# Shaping a nanobody against a Leisingera recombinase family protein

A helical surface that mixes aromatic and aliphatic side chains with charged ones poses a double problem: a binder has to cover the greasy groups without stranding the charges away from water. The target here, a recombinase family protein from Leisingera, presents such a surface to a nanobody.

Target sequence, possibly a single domain: MTNPNTPSTQRCAALYLRSAVADDAAIEDQRRRCSAHAKAQSFSVGEVFSDNGASGMAERSGLQALRTCIESGRAEVVIATDPARIYRDIDKANEFRRFCEQHGVEIVLADQLAAADETFKALFDRLREEELARMEGRE

Starting nanobody: EVQLVESGGGLVQTGGSLRLSCTASGSISSFEALGWYRQVPGTQYELVAGIMSSGVTVYEDSVKGRFTISRDNAKNTLYLQMNSLKPEDTGMYYCAGRRSSSSSSSWGQGTQVTVSS

In silico complex, binder last:
């Protein structure tokens, strides 16, 4: 079921997927996780870029296409599962972050945000349990 | 679905202050828990502060005494007052909310905080 209505504030996300060794299943797993995250954040999913069988230390055709997408204003968010998909080199990762900032693009990391969401749920559950116990104890 | 939007980030010098705001497209009072998370790219997201509808708060140890979370249901806004800012407070700050333990969380898109020395 598609959602045909897009409010003027809905952000368009581009996905970036990469496997160092050619592995179609790894690429599809990344696509699934990034798409699920975009849905949870109410992002629309635009273009998907991938480099299947490419090193995170080198320049890649899919990554170059992503940069062009960003320069053209076609995406407002870039989603990858984790930062090593984009660059394993910290200096290049920092350059890419600054590049995205210059174009008003946010980098979203689906796996690390999903883990944060689970910690938020666990915290909520613990504090609610403590509140209920205190209310019962006051009787 | 209720959307959360952060604002108030920016560049500030060590020792400075910022106030972050998080506005909901629906009623913020519908959330039983609200929180602020932060991330430096390449690191884990960490909880900064949380607030329950009961008023109970929690803070990450490194921000206790410097940051204050509050909510104003009349203004439909969650706040994070950040004082005595340090370079290690630099990161993307996200607002998050939950209505119940069985619901998915709502997350904002983030606002950048940069603390220069």
């Amino acid at each position: 079921m598609t959602n045909p209505n897009t409010p003027s504030t809905q952000r368009c996300a581009a996905l970036y997927l990469r496997s160092a060794v050619a592995d179609d299943a790894a690429i599809e797993d990344q696509r699934r996780r990034c798409s699920a995250h975009a849905k949870a954040q109410s992002f629309s999913v635009g273009e998907v870029f991938s480099d299947n069988g490419a090193s995170g230390m080198a320049e890649r055709s899919g990554l170059q296409a992503l940069r062009t997408c960003i320069e053209s204003g076609r995406a407002e968010v870039v989603i990858a599962t984790d930062p090593a998909r984009i660059y394993r080199d910290i200096d290049k990762a920092n350059e890419f972050r600054r590049f995205c900032e210059q174009h008003g693009v946010e980098i979203v990391l689906a796996d690390q945000l999903a883990a944060a969401d689970e910690t938020f749920k666990a915290l909520f559950d613990r504090l609610r349990e403590e509140e209920l116990a205190r209310m019962e104890g006051r009787e | 679905e209720v959307q959360l939007v952060e604002s108030g980030g920016g560049l500030v010098q060590t020792g400075g202050s910022l106030r972050l705001s998080c506005t909901a497209s629906g009623s913020i009072s519908s959330f039983e828990a609200l929180g602020w998370y932060r991330q430096v790219p390449g690191t884990q997201y960490e909880l900064v502060a949380g607030i329950m509808s009961s008023g109970v708060t929690v803070y990450e140890d490194s921000v206790k005494g410097r940051f204050t979370i509050s909510r104003d249901n009349a203004k439909n806004t969650l706040y994070l007052q950040m004082n005595s800012l340090k370079p290690e407070d630099t990161g993307m700050y996200y607002c998050a909310g939950r209505r119940s333990s069985s619901s998915s969380s709502s997350w904002g898109q983030g606002t950048q905080v940069t603390v220069s020395s």

Nothing here is measured; all structures and outcomes are computed predictions. A script chooses the changes, and each mutant is compared with the parent, the best design so far. Numbering is sequential along each chain and follows no antibody scheme.

## R to N at position 98

Binder R98, in CDR3, lies against target F120, K121 and F124. As a result of this change, predicted affinity drops, and the parent stays. The mutant cannot be placed reliably, but asparagine is probably too short to reach across both rings as arginine does.

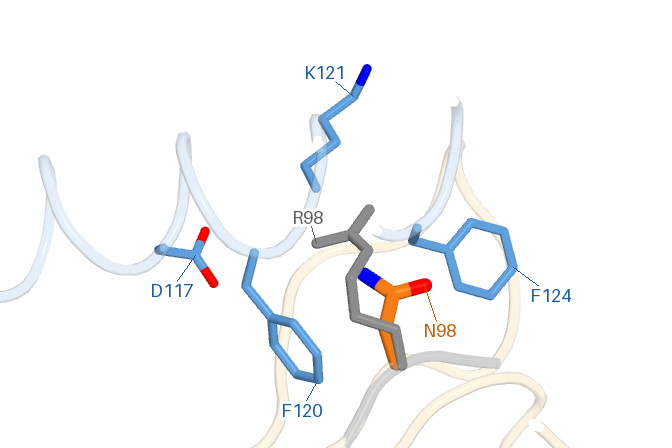
R to N at position 98, laid onto the parent's pose, with the old side chain gray, the new one orange and target D117, F120, K121 and F124 blue. These views use one predicted model apiece and draw its polar contacts as dashes; the description keeps to bonds found in a majority of the models.

## S to P at position 105

Binder S105, in CDR3, hydrogen-bonds to target D117. Adding proline here is expected to weaken binding, so serine stays. No dependable pose emerges. Proline has neither a hydroxyl nor a backbone NH, which likely leaves the carboxylate short of a donor.

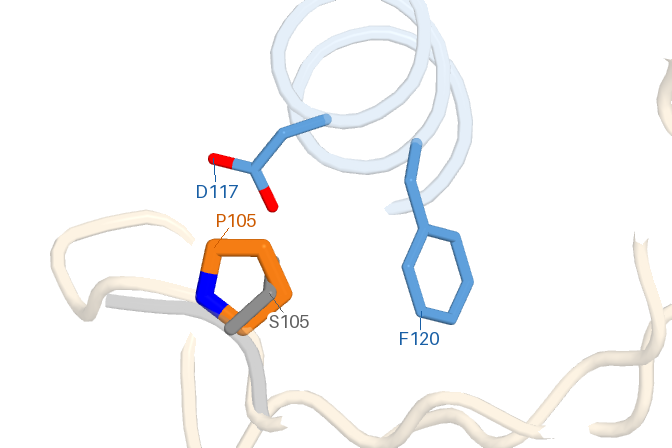
S to P at position 105, laid onto the parent's pose near target D117 and F120.

## A to L at position 33 and L to V at position 34

In CDR1, binder A33 contacts target F120 and F124, while binder L34 only grazes F120. Against the parent, this mutant ranks better, and both changes carry forward. L33 keeps both rings and adds target L123, whereas V34 remains peripheral. Fuller hydrophobic packing is a plausible reason, though this mutant cannot separate the two changes.

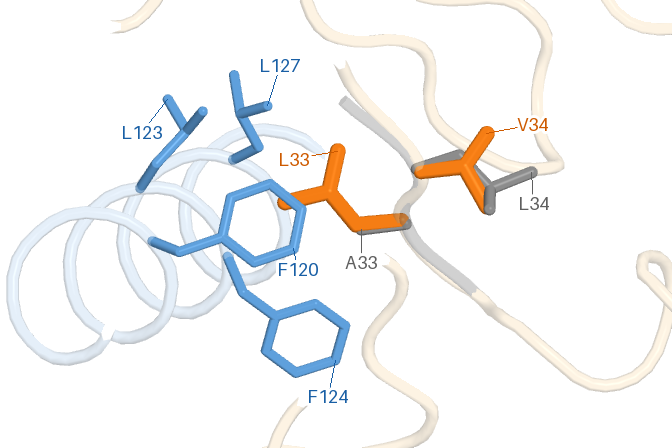
A to L at position 33 and L to V at position 34, with the old binder laid onto the new pose beside target F120, L123, F124 and L127.

## G to I at position 97 and S to K at position 105

In CDR3, binder G97 skims target F120, and binder S105 bonds to target D117. With these changes, much predicted affinity is lost, and neither is kept. The pose is uncertain. Isoleucine may crowd the loop's base, or lysine may overshoot D117 despite its complementary charge.

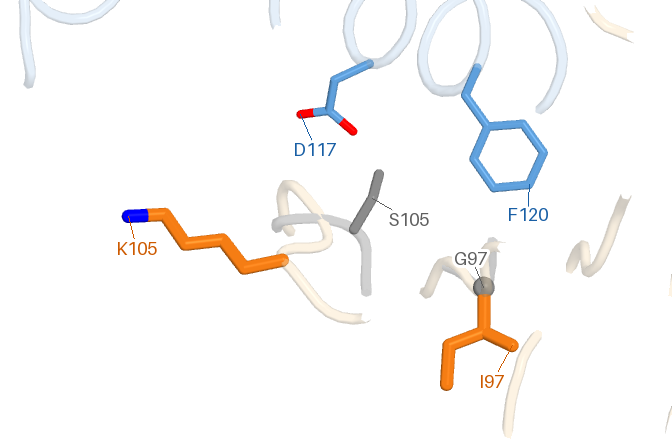
G to I at position 97 and S to K at position 105, laid onto the parent's pose near target D117 and F120.

## S to P at position 104

Binder S104, in CDR3, has no lasting contact with the target. Adding proline is predicted to tighten binding, and this mutant becomes the parent. P104 makes no steady contact either, but binder R98 gains a salt bridge to target D117, while binder M52 leaves target F124. Proline may restrict the loop to a shape that positions R98 well.

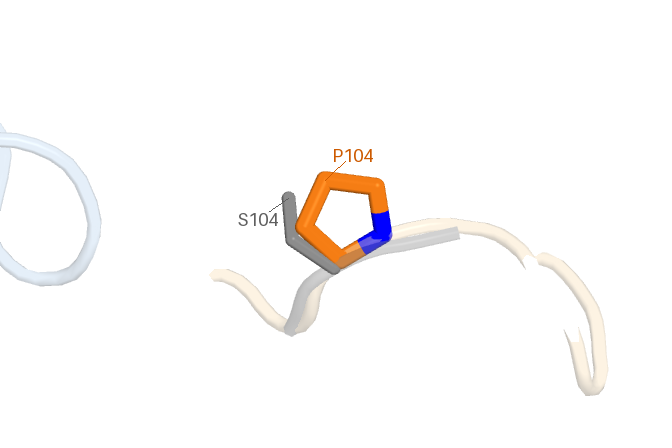
S to P at position 104, with the old binder laid onto the new pose and no target residue near enough to draw.

## S to W at position 100

Binder S100, in CDR3, just brushes target F124. Compared with the parent, the mutant ranks worse and is dropped. W100 still hardly reaches that ring, and binder Q109 loses a hydrogen bond to the backbone of target Q41. The indole seems to add bulk without packing; the local contacts do not explain the distant loss.

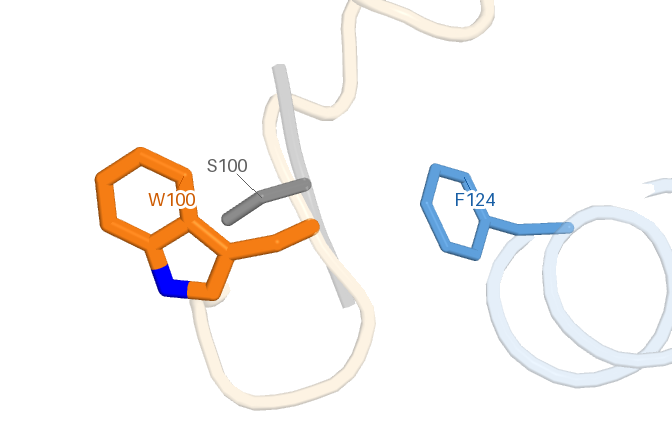
S to W at position 100, beside target F124.

## L to F at position 33

Binder L33 sits among target F120, L123 and F124. As a result of the change, modelled affinity falls, so leucine stays.

F33 keeps these partners and adds target L127, and binder M52 regains F124. However, binder Y37 loses its hydrogen bond to the target A116 backbone, binder R98 loses its salt bridge, and binder S101 leaves F124. The larger ring probably shifts the surrounding interface, costing more than it adds.

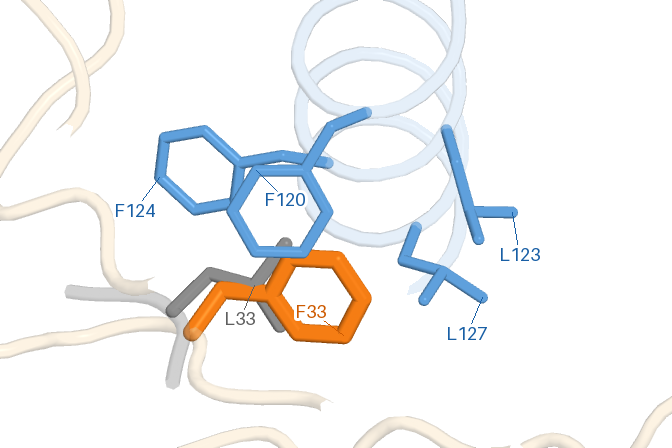
L to F at position 33, with target F120, L123, F124 and L127.

## S to F at position 101

Binder S101, in CDR3, hydrogen-bonds to target K121 and D125 and rests against F124. Adding phenylalanine is expected to make binding weaker, and the parent stands. F101 only leans on D125. The salt bridge from binder R98 disappears, as does the contact of binder W107 with target A40. A nonpolar ring apparently cannot replace a hydroxyl between two charges.

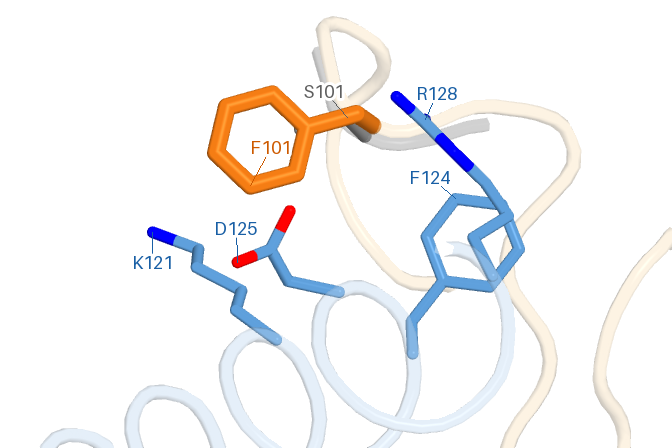
S to F at position 101, with target K121, F124, D125 and R128.

## L to A at position 33

This change restores the starting residue where binder L33 touches target F120, L123 and F124. Against the parent, it ranks far worse and is discarded. No trustworthy pose results, but a methyl group likely underfills the patch. Because binder V34 remains, the comparison shows that leucine itself matters to the prediction.

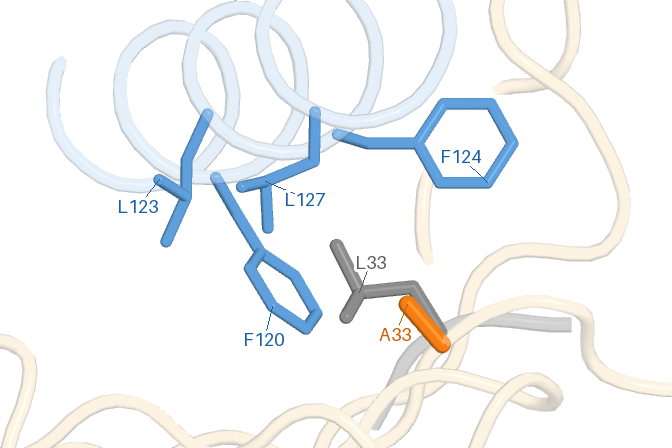
L to A at position 33, with target F120, L123, F124 and L127.

## L to A at position 33 and S to N at position 105

Binder L33 covers target F120, L123 and F124, and binder S105 bonds to target D117. With both changes, predicted affinity falls sharply, so the parent stays.

A33 retains only F124. N105 bonds to D117 through its backbone and lies against D117 and F120. Binder L47 and M52 pick up F120 and F124 respectively, but binder W107 leaves D117 and binder Q109 loses its bond to target Q41. These rearrangements seem unable to make up for the missing leucine; the effect of asparagine alone is unknown.

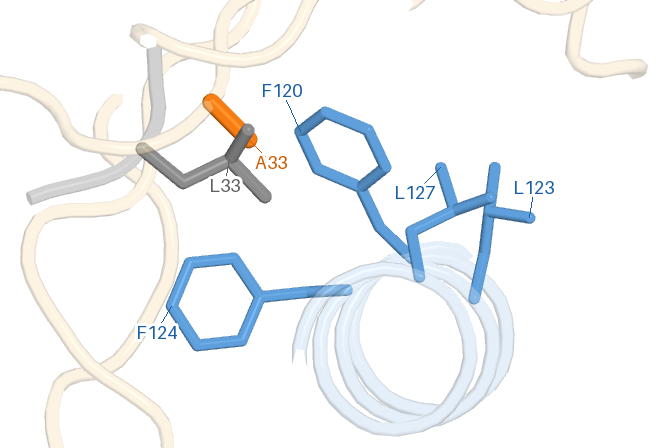
L to A at position 33 in the double mutant, with target F120, L123, F124 and L127.

## L to G at position 33

This change removes the binder side chain that spans target F120, L123 and F124. Glycine is predicted to make binding much weaker and is not kept. G33 scarcely reaches either ring. Binder M52 regains F124, but binder A96 loses F120 and binder S101 loses its bond to target D125. A gap, perhaps with added flexibility, likely loosens neighbouring contacts.

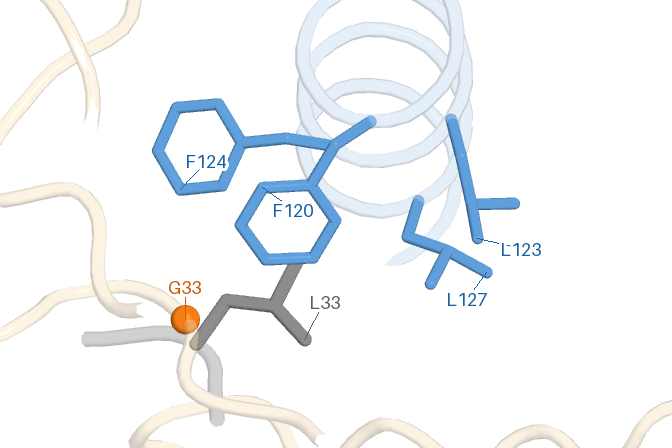
L to G at position 33, with target F120, L123, F124 and L127.

## L to R at position 33

Binder L33 again starts against target F120, L123 and F124. Relative to the parent, the arginine mutant ranks far worse and is set aside. Its placement is unresolved, though burying a charge among nonpolar groups is probably costly.

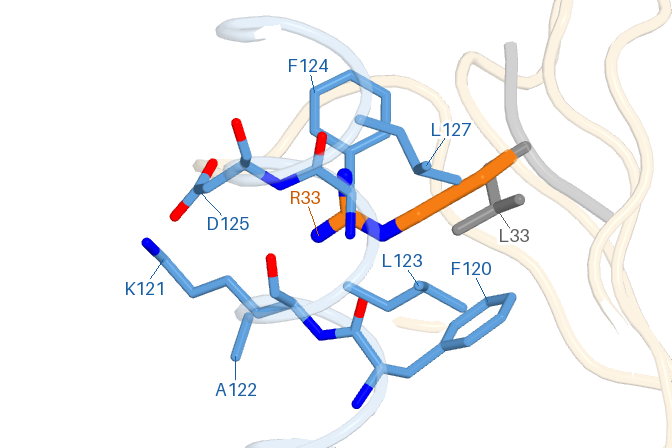
L to R at position 33, laid onto the parent's pose near target residues including F120, L123, F124 and L127.

## S to A at position 102

Binder S102, in CDR3, has no consistent target partner. As a result of this change, predicted affinity is gained, and the mutant becomes the parent. A102 has no steady partner either, so contacts do not explain the gain. An effect on loop shape is possible.

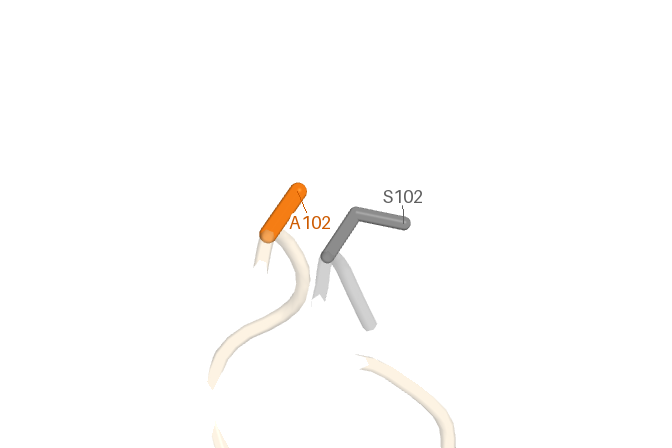
S to A at position 102, with no target residue near enough to draw.

## V to L at position 58 and S to V at position 101

Binder V58, in CDR2, touches target L123, while binder S101 bonds to target K121 and D125 and contacts F124. Adding both changes is expected to weaken binding greatly, and neither carries forward.

L58 keeps L123, but V101 keeps only F124. Binder M52 gains F124, and binder W107 gains a hydrogen bond to target D117. The binder loses its R98 salt bridge, its Y37 bond to target A116 and its Q3 contact with target S42. Losing the hydroxyl is a likely cause, as with F101, although L58 may contribute.

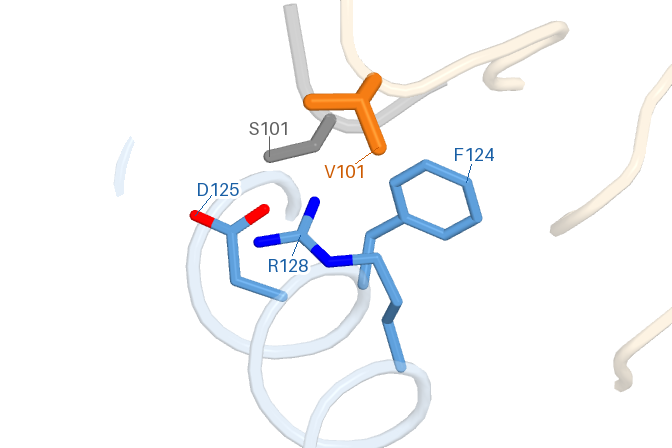
S to V at position 101, with the old binder laid onto the new pose beside target F124, D125 and R128.

## M to F at position 52 and R to E at position 98

Binder M52, in CDR2, contacts target L127 and R128. Binder R98 pairs with target D117 and lies along F120, K121 and F124. Against the parent, the mutant ranks far worse and is dropped. It yields no reliable pose. Glutamate would probably repel D117, but the rigid ring at position 52 may also interfere.

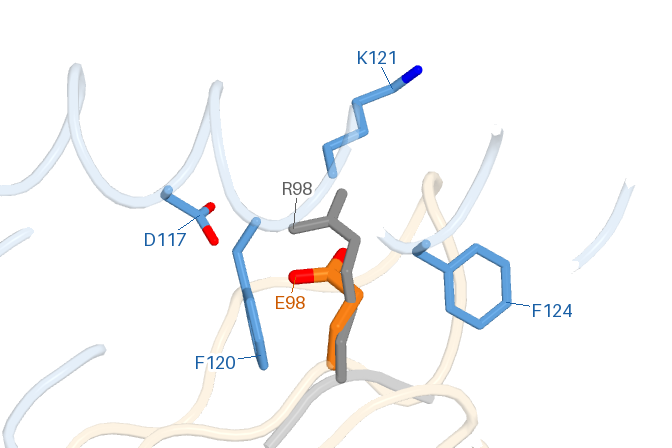
R to E at position 98, laid onto the parent's pose near target D117, F120, K121 and F124.

## The final design and what the target wants

The best design carries L33, V34, A102 and P104, and its predicted binding is far better than that of the starting nanobody.

Final sequence: EVQLVESGGGLVQTGGSLRLSCTASGSISSFELVGWYRQVPGTQYELVAGIMSSGVTVYEDSVKGRFTISRDNAKNTLYLQMNSLKPEDTGMYYCAGRRSSASPSSWGQGTQVTVSS

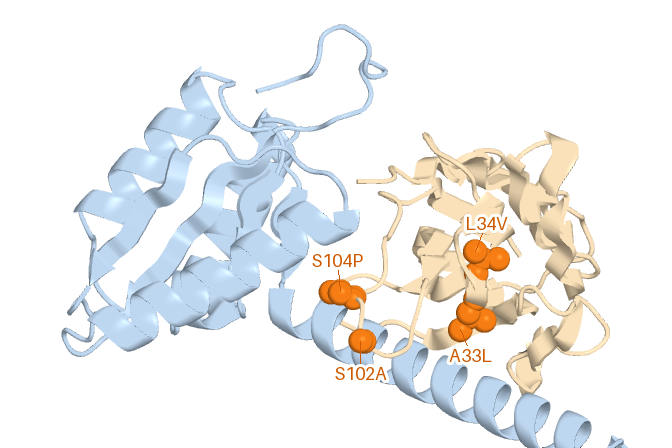
The whole final complex, with the target pale blue, the binder pale orange and side chains that differ from the start as orange spheres.

The predictions favor close coverage of target F120, L123 and F124 by a medium-sized aliphatic side chain at binder position 33. Leucine fares best of those tried, phenylalanine worse, and alanine, glycine and arginine far worse.

Around that patch, they favor binder residues that satisfy the target's charges: a long, positive R98 and a small hydrogen-bonding S105 for D117, and the S101 hydroxyl for K121 and D125. Binder framework residues Y37, Y45 and W107 extend the interface around target A116, though no mutant tests them.

At CDR3 positions without steady contacts, the predictions favor A102 and P104. They disfavor proline at 105, tryptophan at 100, nonpolar residues at 101 and giving up arginine at 98, and they suggest avoiding extra packing that comes at the expense of the surrounding polar bonds.